Nanobody design against a Bacillota HypC/HybG/HupF hydrogenase formation chaperone

Target chaperone: MCLGVPGMIVEVSPEDHTAVIETFGVRQKINTFLVGEVSLGEYVMVHTGYAIEKIDLEEAQERIKLWEELLAHEGFGEVPRPADSEGAN

Starting nanobody (VHH): QLQLVESGGGLVQAGGSLRLSCTASGSVGGMGWFRQGPGKEREFVAYILLSLGATYYADSVKGRFTISRDNAKNTLYLQMNSLKSEDTAVYYCAASLEDNPTEYVWGKGTRVTVSS

The two are predicted to dock like this:
Amino acid sequence: MCLGVPGMIVEVSPEDHTAVIETFGVRQKINTFLVGEVSLGEYVMVHTGYAIEKIDLEEAQERIKLWEELLAHEGFGEVPRPADSEGAN
Amino acid sequence: QLQLVESGGGLVQAGGSLRLSCTASGSVGGMGWFRQGPGKEREFVAYILLSLGATYYADSVKGRFTISRDNAKNTLYLQMNSLKSEDTAVYYCAASLEDNPTEYVWGKGTRVTVSS
């Protein structure tokens, strides 16, 4: 079942039961209660701010590719455009 | 301010059962249980994410503990069966805010002692 967005763990806060994922260069703080401890470089599926499943690299790459295709589709169009911030740091 | 009130802890013999309750004072996105045994760090026990109805259990309790919820009372239950001495801990209810899952609160805990 494909629920949510894949992301790579780039920060862990185990005492807070949170982590930060990165997907397409965008970072999001997430709750890790449903998957337990996570490690840097692991991939998870995220739904409504929760990591809901750990996934392996092969599945992560497939899900990221699917999301790239969906985001490229103009009618799908929910990615915010950054105003005049293009290329900043 | 979201508050959580746990109850149901006590002394029980190994192999026995106990049911914990946790009532939330307001809306939550998910609820669950953690525990802290003597000299140990707090560890995950079970959690339910309300939007999906998804439940998650630590391997050490899977098959013995069951999480369930009474939405009308905004109350979470943890049915603990086949208790072992290593289940001795203070059990904490935890809940996340409905609109911010990385912001959550803890209850004060309820003590469970399993004697052998």

The site centred on target loop residues F33, L34 and H47 to Y50 with its flanking strand ends, beside target D16 to T18 and K29 to N31. Binder F34, F44, Y47 and Y104 surrounded target F33, while binder Y47, L49, S96 and P101 met target Y50. Numbering is sequential along each chain, not an antibody scheme, and residues are the binder's unless marked as the target's.

Every structure and effect on binding described here was computed, not measured. Each mutant was made from, and compared with, the best design so far, called the incumbent.

Mutant 1. Y47M/L49M/T102Q ranked lower than the starting design and had no reliable pose. Y47 had lain against target F33, L34 and Y50 and hydrogen-bonded to the last, and methionine has neither its ring nor its hydroxyl. The other edits put more flexible chains where L49 had met target L34 and Y50, and T102 target T18 and K29 to N31.

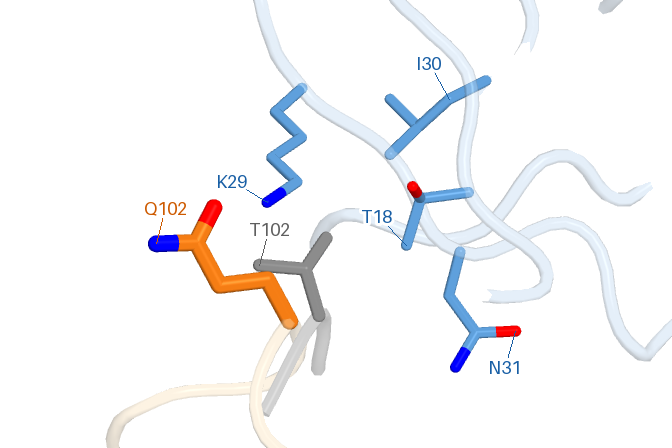
T102Q, overlaid on the earlier pose, with the old side chain gray, the new one orange and target T18, K29, I30 and N31 blue. Dashes in these pictures mark polar contacts in a single prediction; the discussion ignores those that don't recur across predictions.

Mutant 2. With Y47I/S96Q/T102Y, predicted binding was weaker. The edits removed both hydroxyls that had bonded to target Y50 and put a large ring where threonine had fitted against the target's strands. The complex was uncertain, so lost bonds and crowding were only possible causes.

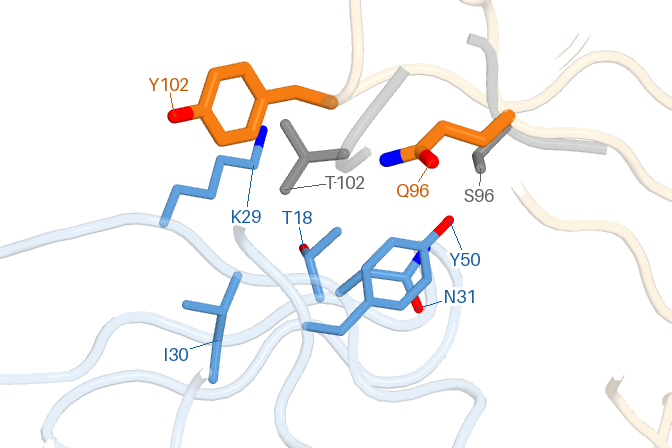
T102Y and S96Q, overlaid on the earlier pose, with target T18, K29, I30, N31 and Y50.

Mutant 3. Y47Q/L52D was disfavored by the calculation, and no dependable pose emerged. Glutamine can hydrogen-bond but lacks the aromatic face that Y47 had offered target F33, L34 and Y50. Aspartate brought a charge where L52 had touched target L3 and H47.

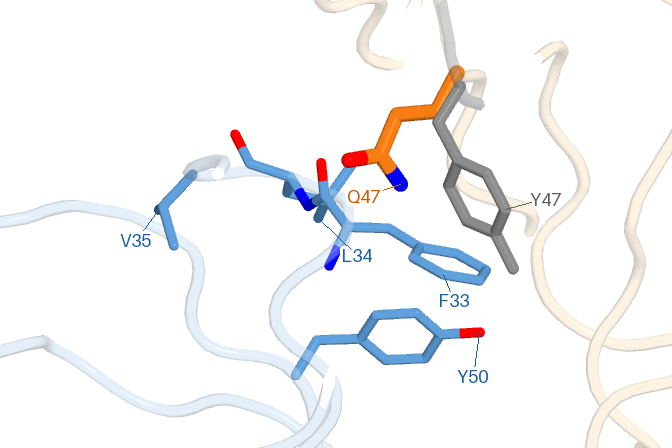
Y47Q, overlaid on the earlier pose, with target F33, L34, V35 and Y50.

Mutant 4. Y47D/P101F was expected to hurt binding. P101 had rested on target G49 and Y50, with a backbone hydrogen bond to target N31. The new contacts were unresolved, though a carboxylate beside the nonpolar target F33 and L34 would plausibly be costly.

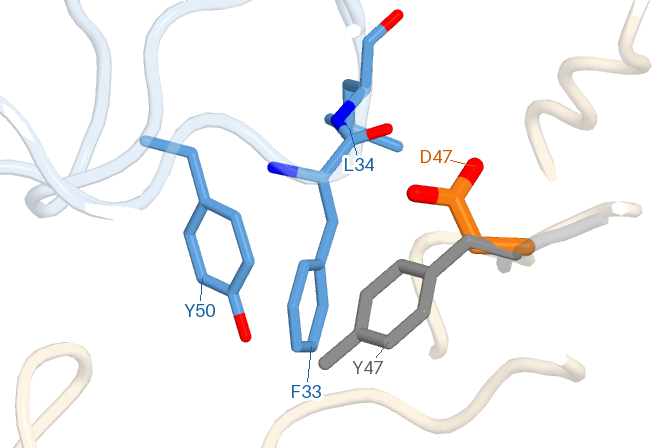
Y47D, overlaid on the earlier pose, with target F33, L34 and Y50.

Mutant 5. The predicted effect of L49F/T102V/Y104F was negative, and the binder's placement became uncertain. Y104F removed the hydroxyl from a residue that had bonded to the backbone of target D16. T102V kept the shape but lost polarity, and L49F added bulk near target Y50. Any of these could have contributed.

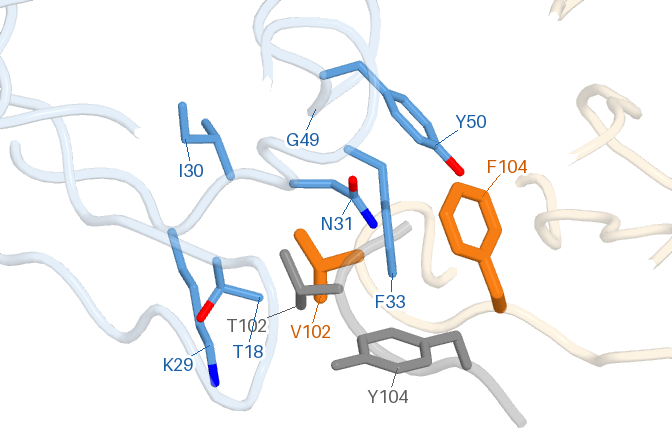
Y104F and T102V with target T18, K29, I30, N31 and F33.

Mutant 6. G30L/L97R ranked lower and gave no trustworthy pose. G30 had only grazed target Y50 and L97 had made no lasting contact, so the contacts did not explain the result. Replacing a glycine may have altered its loop's shape.

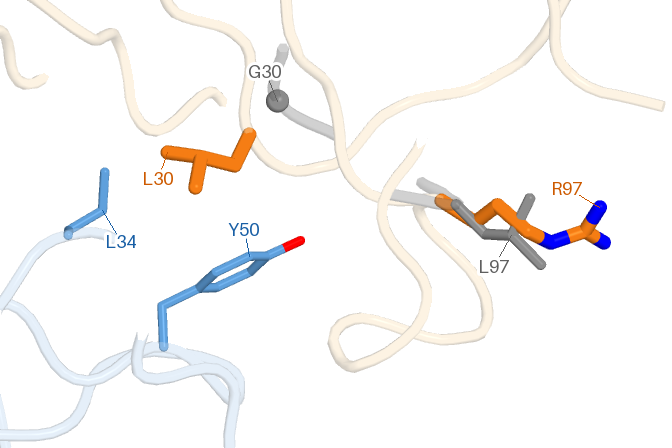
G30L and L97R with target L34 and Y50.

Mutant 7. For A94V/P101Y, predicted binding was stronger, and this mutant became the incumbent. Valine packed against target F33, which alanine had scarcely reached. Y101 kept the backbone bond to target N31 and the contacts with target G49 and Y50, and added target T48. Elsewhere, S51 gained packing and a hydrogen bond with target T48, F44 reached target L34, and W106 left target H17. Fuller packing probably helped, but neither edit was tested alone.

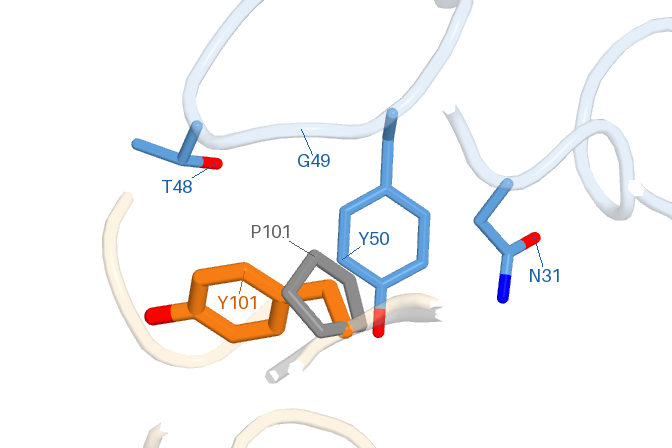
P101Y with target N31, T48, G49 and Y50.

Mutant 8. S96D/L97Y/Y104D ranked far lower than the new incumbent, with no credible pose. S96 had bonded to target Y50, and Y104 had covered target D16, H17 and F33. Aspartate at 104 gave up that ring and may have been repelled by target D16. L97 had no steady contact to lose.

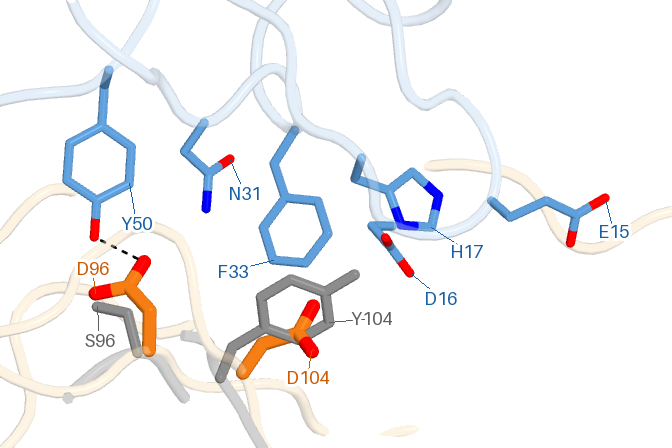
Y104D and S96D with target E15, D16, H17, F33 and Y50.

Mutant 9. The calculation strongly disfavored Y56F/S96D/Y101D and could not place the binder reliably. Y56F preserved the ring that had met target L34. The two aspartates seemed likelier causes, since both put charge near target Y50, where shedding water would be costly.

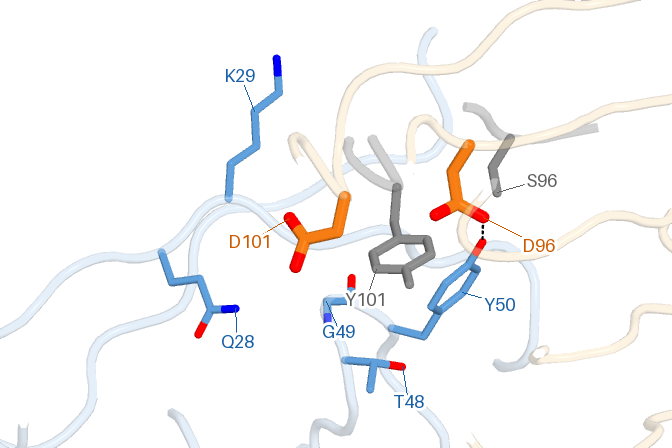
Y101D and S96D with target K29, T48, G49 and Y50.

Mutant 10. Y101W/Y104W made predicted binding much weaker and left the pose in doubt. Both positions stayed aromatic, but the wider indoles may have fitted poorly where the tyrosines had met target T48 to Y50 and target D16, H17 and F33. Position 104 also lost its hydroxyl.

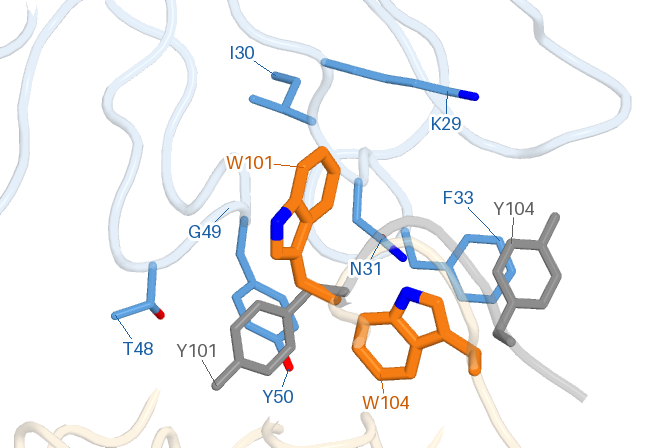
Y101W and Y104W with target N31, F33, T48, G49 and Y50.

Mutant 11. L49F/L52W/V94I had a large negative predicted effect. The old residues had touched target Y50, H47 and F33, respectively, and every replacement was bigger. Overfilling was a reasonable inference, though there was no settled pose to confirm it.

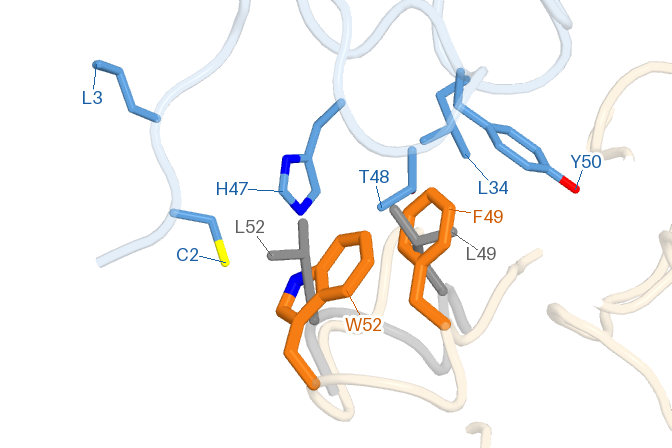
L49F and L52W with target L3, L34, H47, T48 and Y50.

Mutant 12. G29A/Y47D/Y101D was expected to hurt binding badly, and its geometry was unresolved. G29 had only brushed target Y50, whereas both tyrosines had packed against it. Exchanging those rings for short, charged chains probably stripped away much of its cover.

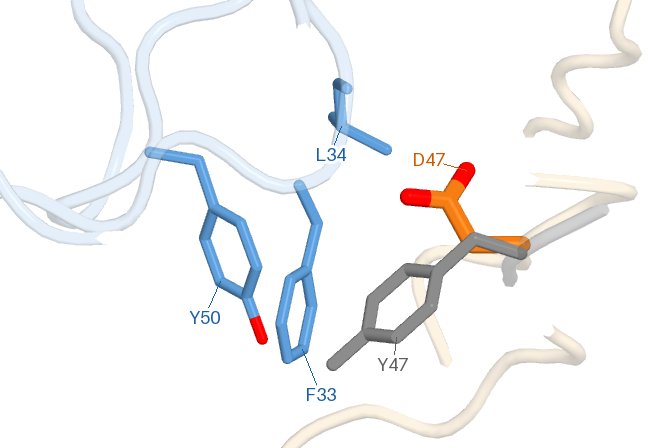
Y47D, overlaid on the incumbent's pose, with target F33, L34 and Y50.

Mutant 13. M31W/L97Y/Y101P ranked far higher and became the incumbent, carrying V94 forward. The restored proline kept the backbone bond to target N31 and the packing on target G49 and Y50, but not target T48. Relative to the previous incumbent, F44 gained contact with target F33, and T102 with target N31. Positions 31 and 97 made no steady target contact before or after, so the contacts did not account for so large a gain. The new aromatics might have braced the binder's own loops.

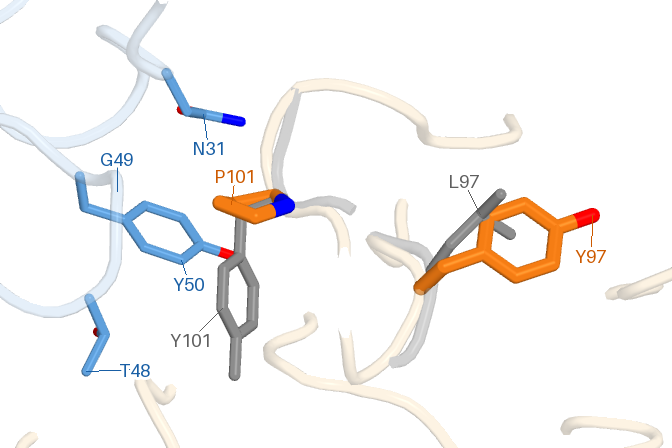
Y101P and L97Y with target N31, T48, G49 and Y50.

Mutant 14. Predicted binding for Y47P/S96H/P101N was far weaker, with no well-defined complex. All three old residues had engaged target Y50, two through hydrogen bonds. Proline at 47 could also have distorted the binder's framework, and histidine may have been too large for serine's place.

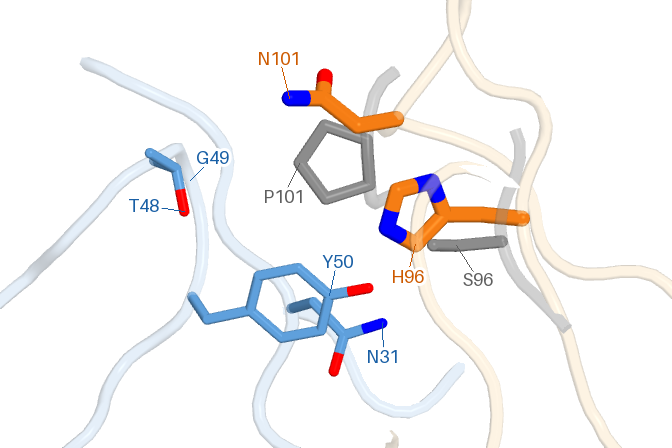
P101N and S96H, overlaid on the incumbent's pose, with target N31, T48, G49 and Y50.

Mutant 15. L49I/Y56F/Y104I was disfavored by the calculation. I49 still met target Y50, and F56 still met target L34. I104 kept only target F33, losing the bond to target D16 and the packing on target D16 and H17. W106 gained target H17 and F33, but F44 lost target F33 and S51 lost target T48. The contacts pointed to position 104, without isolating it.

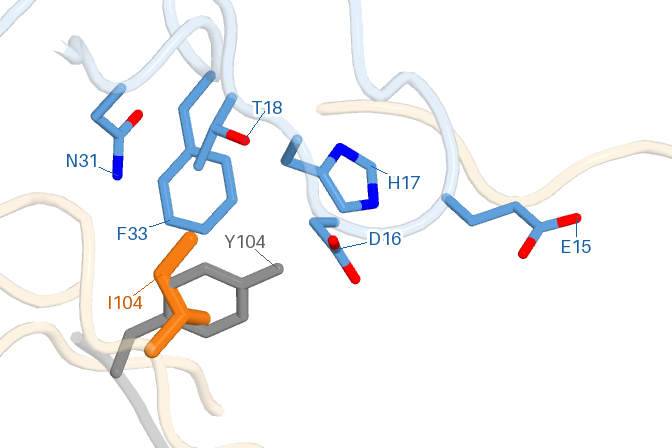
Y104I with target D16, H17, N31 and F33.

Mutant 16. Y47W/P101I ranked far lower, and no convincing pose was found. Tryptophan was perhaps too broad to reproduce Y47's fit and its bond to target Y50. Isoleucine removed proline's backbone restraint beside target N31, G49 and Y50.

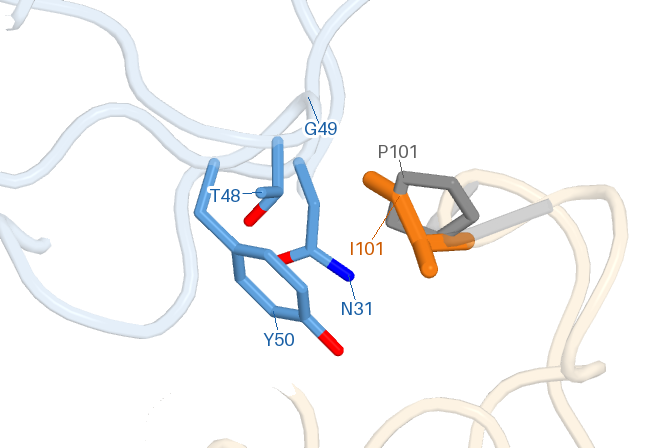
P101I with target N31, T48, G49 and Y50.

Mutant 17. For L52D/Y104M, the predicted effect was negative. D52 traded packing on target H47 and I52 for a hydrogen bond to target H47. M104 touched target H17, N31 and F33 but lost target D16. W106 gained target F33 as F44 lost it, and S51 lost its bond to target T48. The new contacts apparently did not repay those given up.

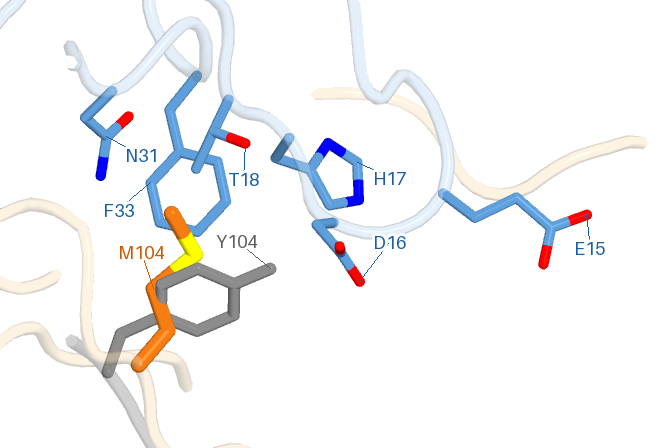
Y104M with target D16, H17, N31 and F33.

The best design overall was mutant 13, which differed from the start by M31W/A94V/L97Y. Its predicted binding was far stronger than the starting design's, and its interface was modelled with moderate confidence.

Final nanobody: QLQLVESGGGLVQAGGSLRLSCTASGSVGGWGWFRQGPGKEREFVAYILLSLGATYYADSVKGRFTISRDNAKNTLYLQMNSLKSEDTAVYYCVASYEDNPTEYVWGKGTRVTVSS

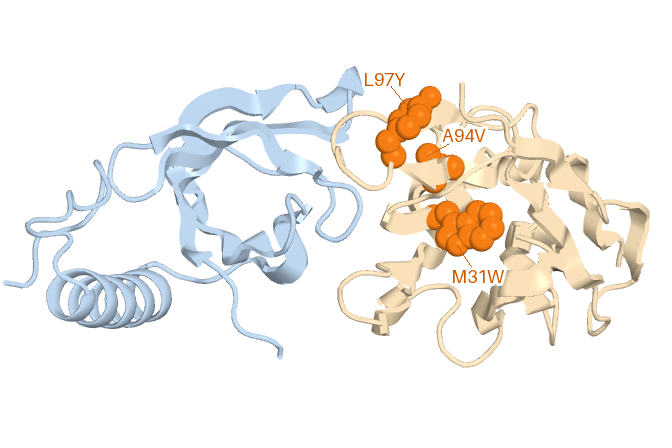
The final complex, with the target pale blue, the binder pale orange and the M31W/A94V/L97Y side chains as orange spheres.

The predictions favored nonpolar cover for target F33 and L34, supplied by F34, F44, Y47, Y56, V94 and Y104, edged with neutral hydrogen bonds. They favored tyrosine at 47 and a small serine at 96 for target Y50, tyrosine at 104 for the backbone of target D16, serine at 51 for target T48, and threonine at 102 against the target's strands. Leucine suited 49 and 52, and either proline or tyrosine at 101 kept the backbone bond to target N31. W31 and Y97 accompanied the largest gain without steady target contact. Because edits always came in groups, single-residue preferences remained inferences. The changes to avoid, by these predictions, were replacing Y47, S96 or Y104, putting aspartate into the interface, and crowding 49 or 52 with large rings.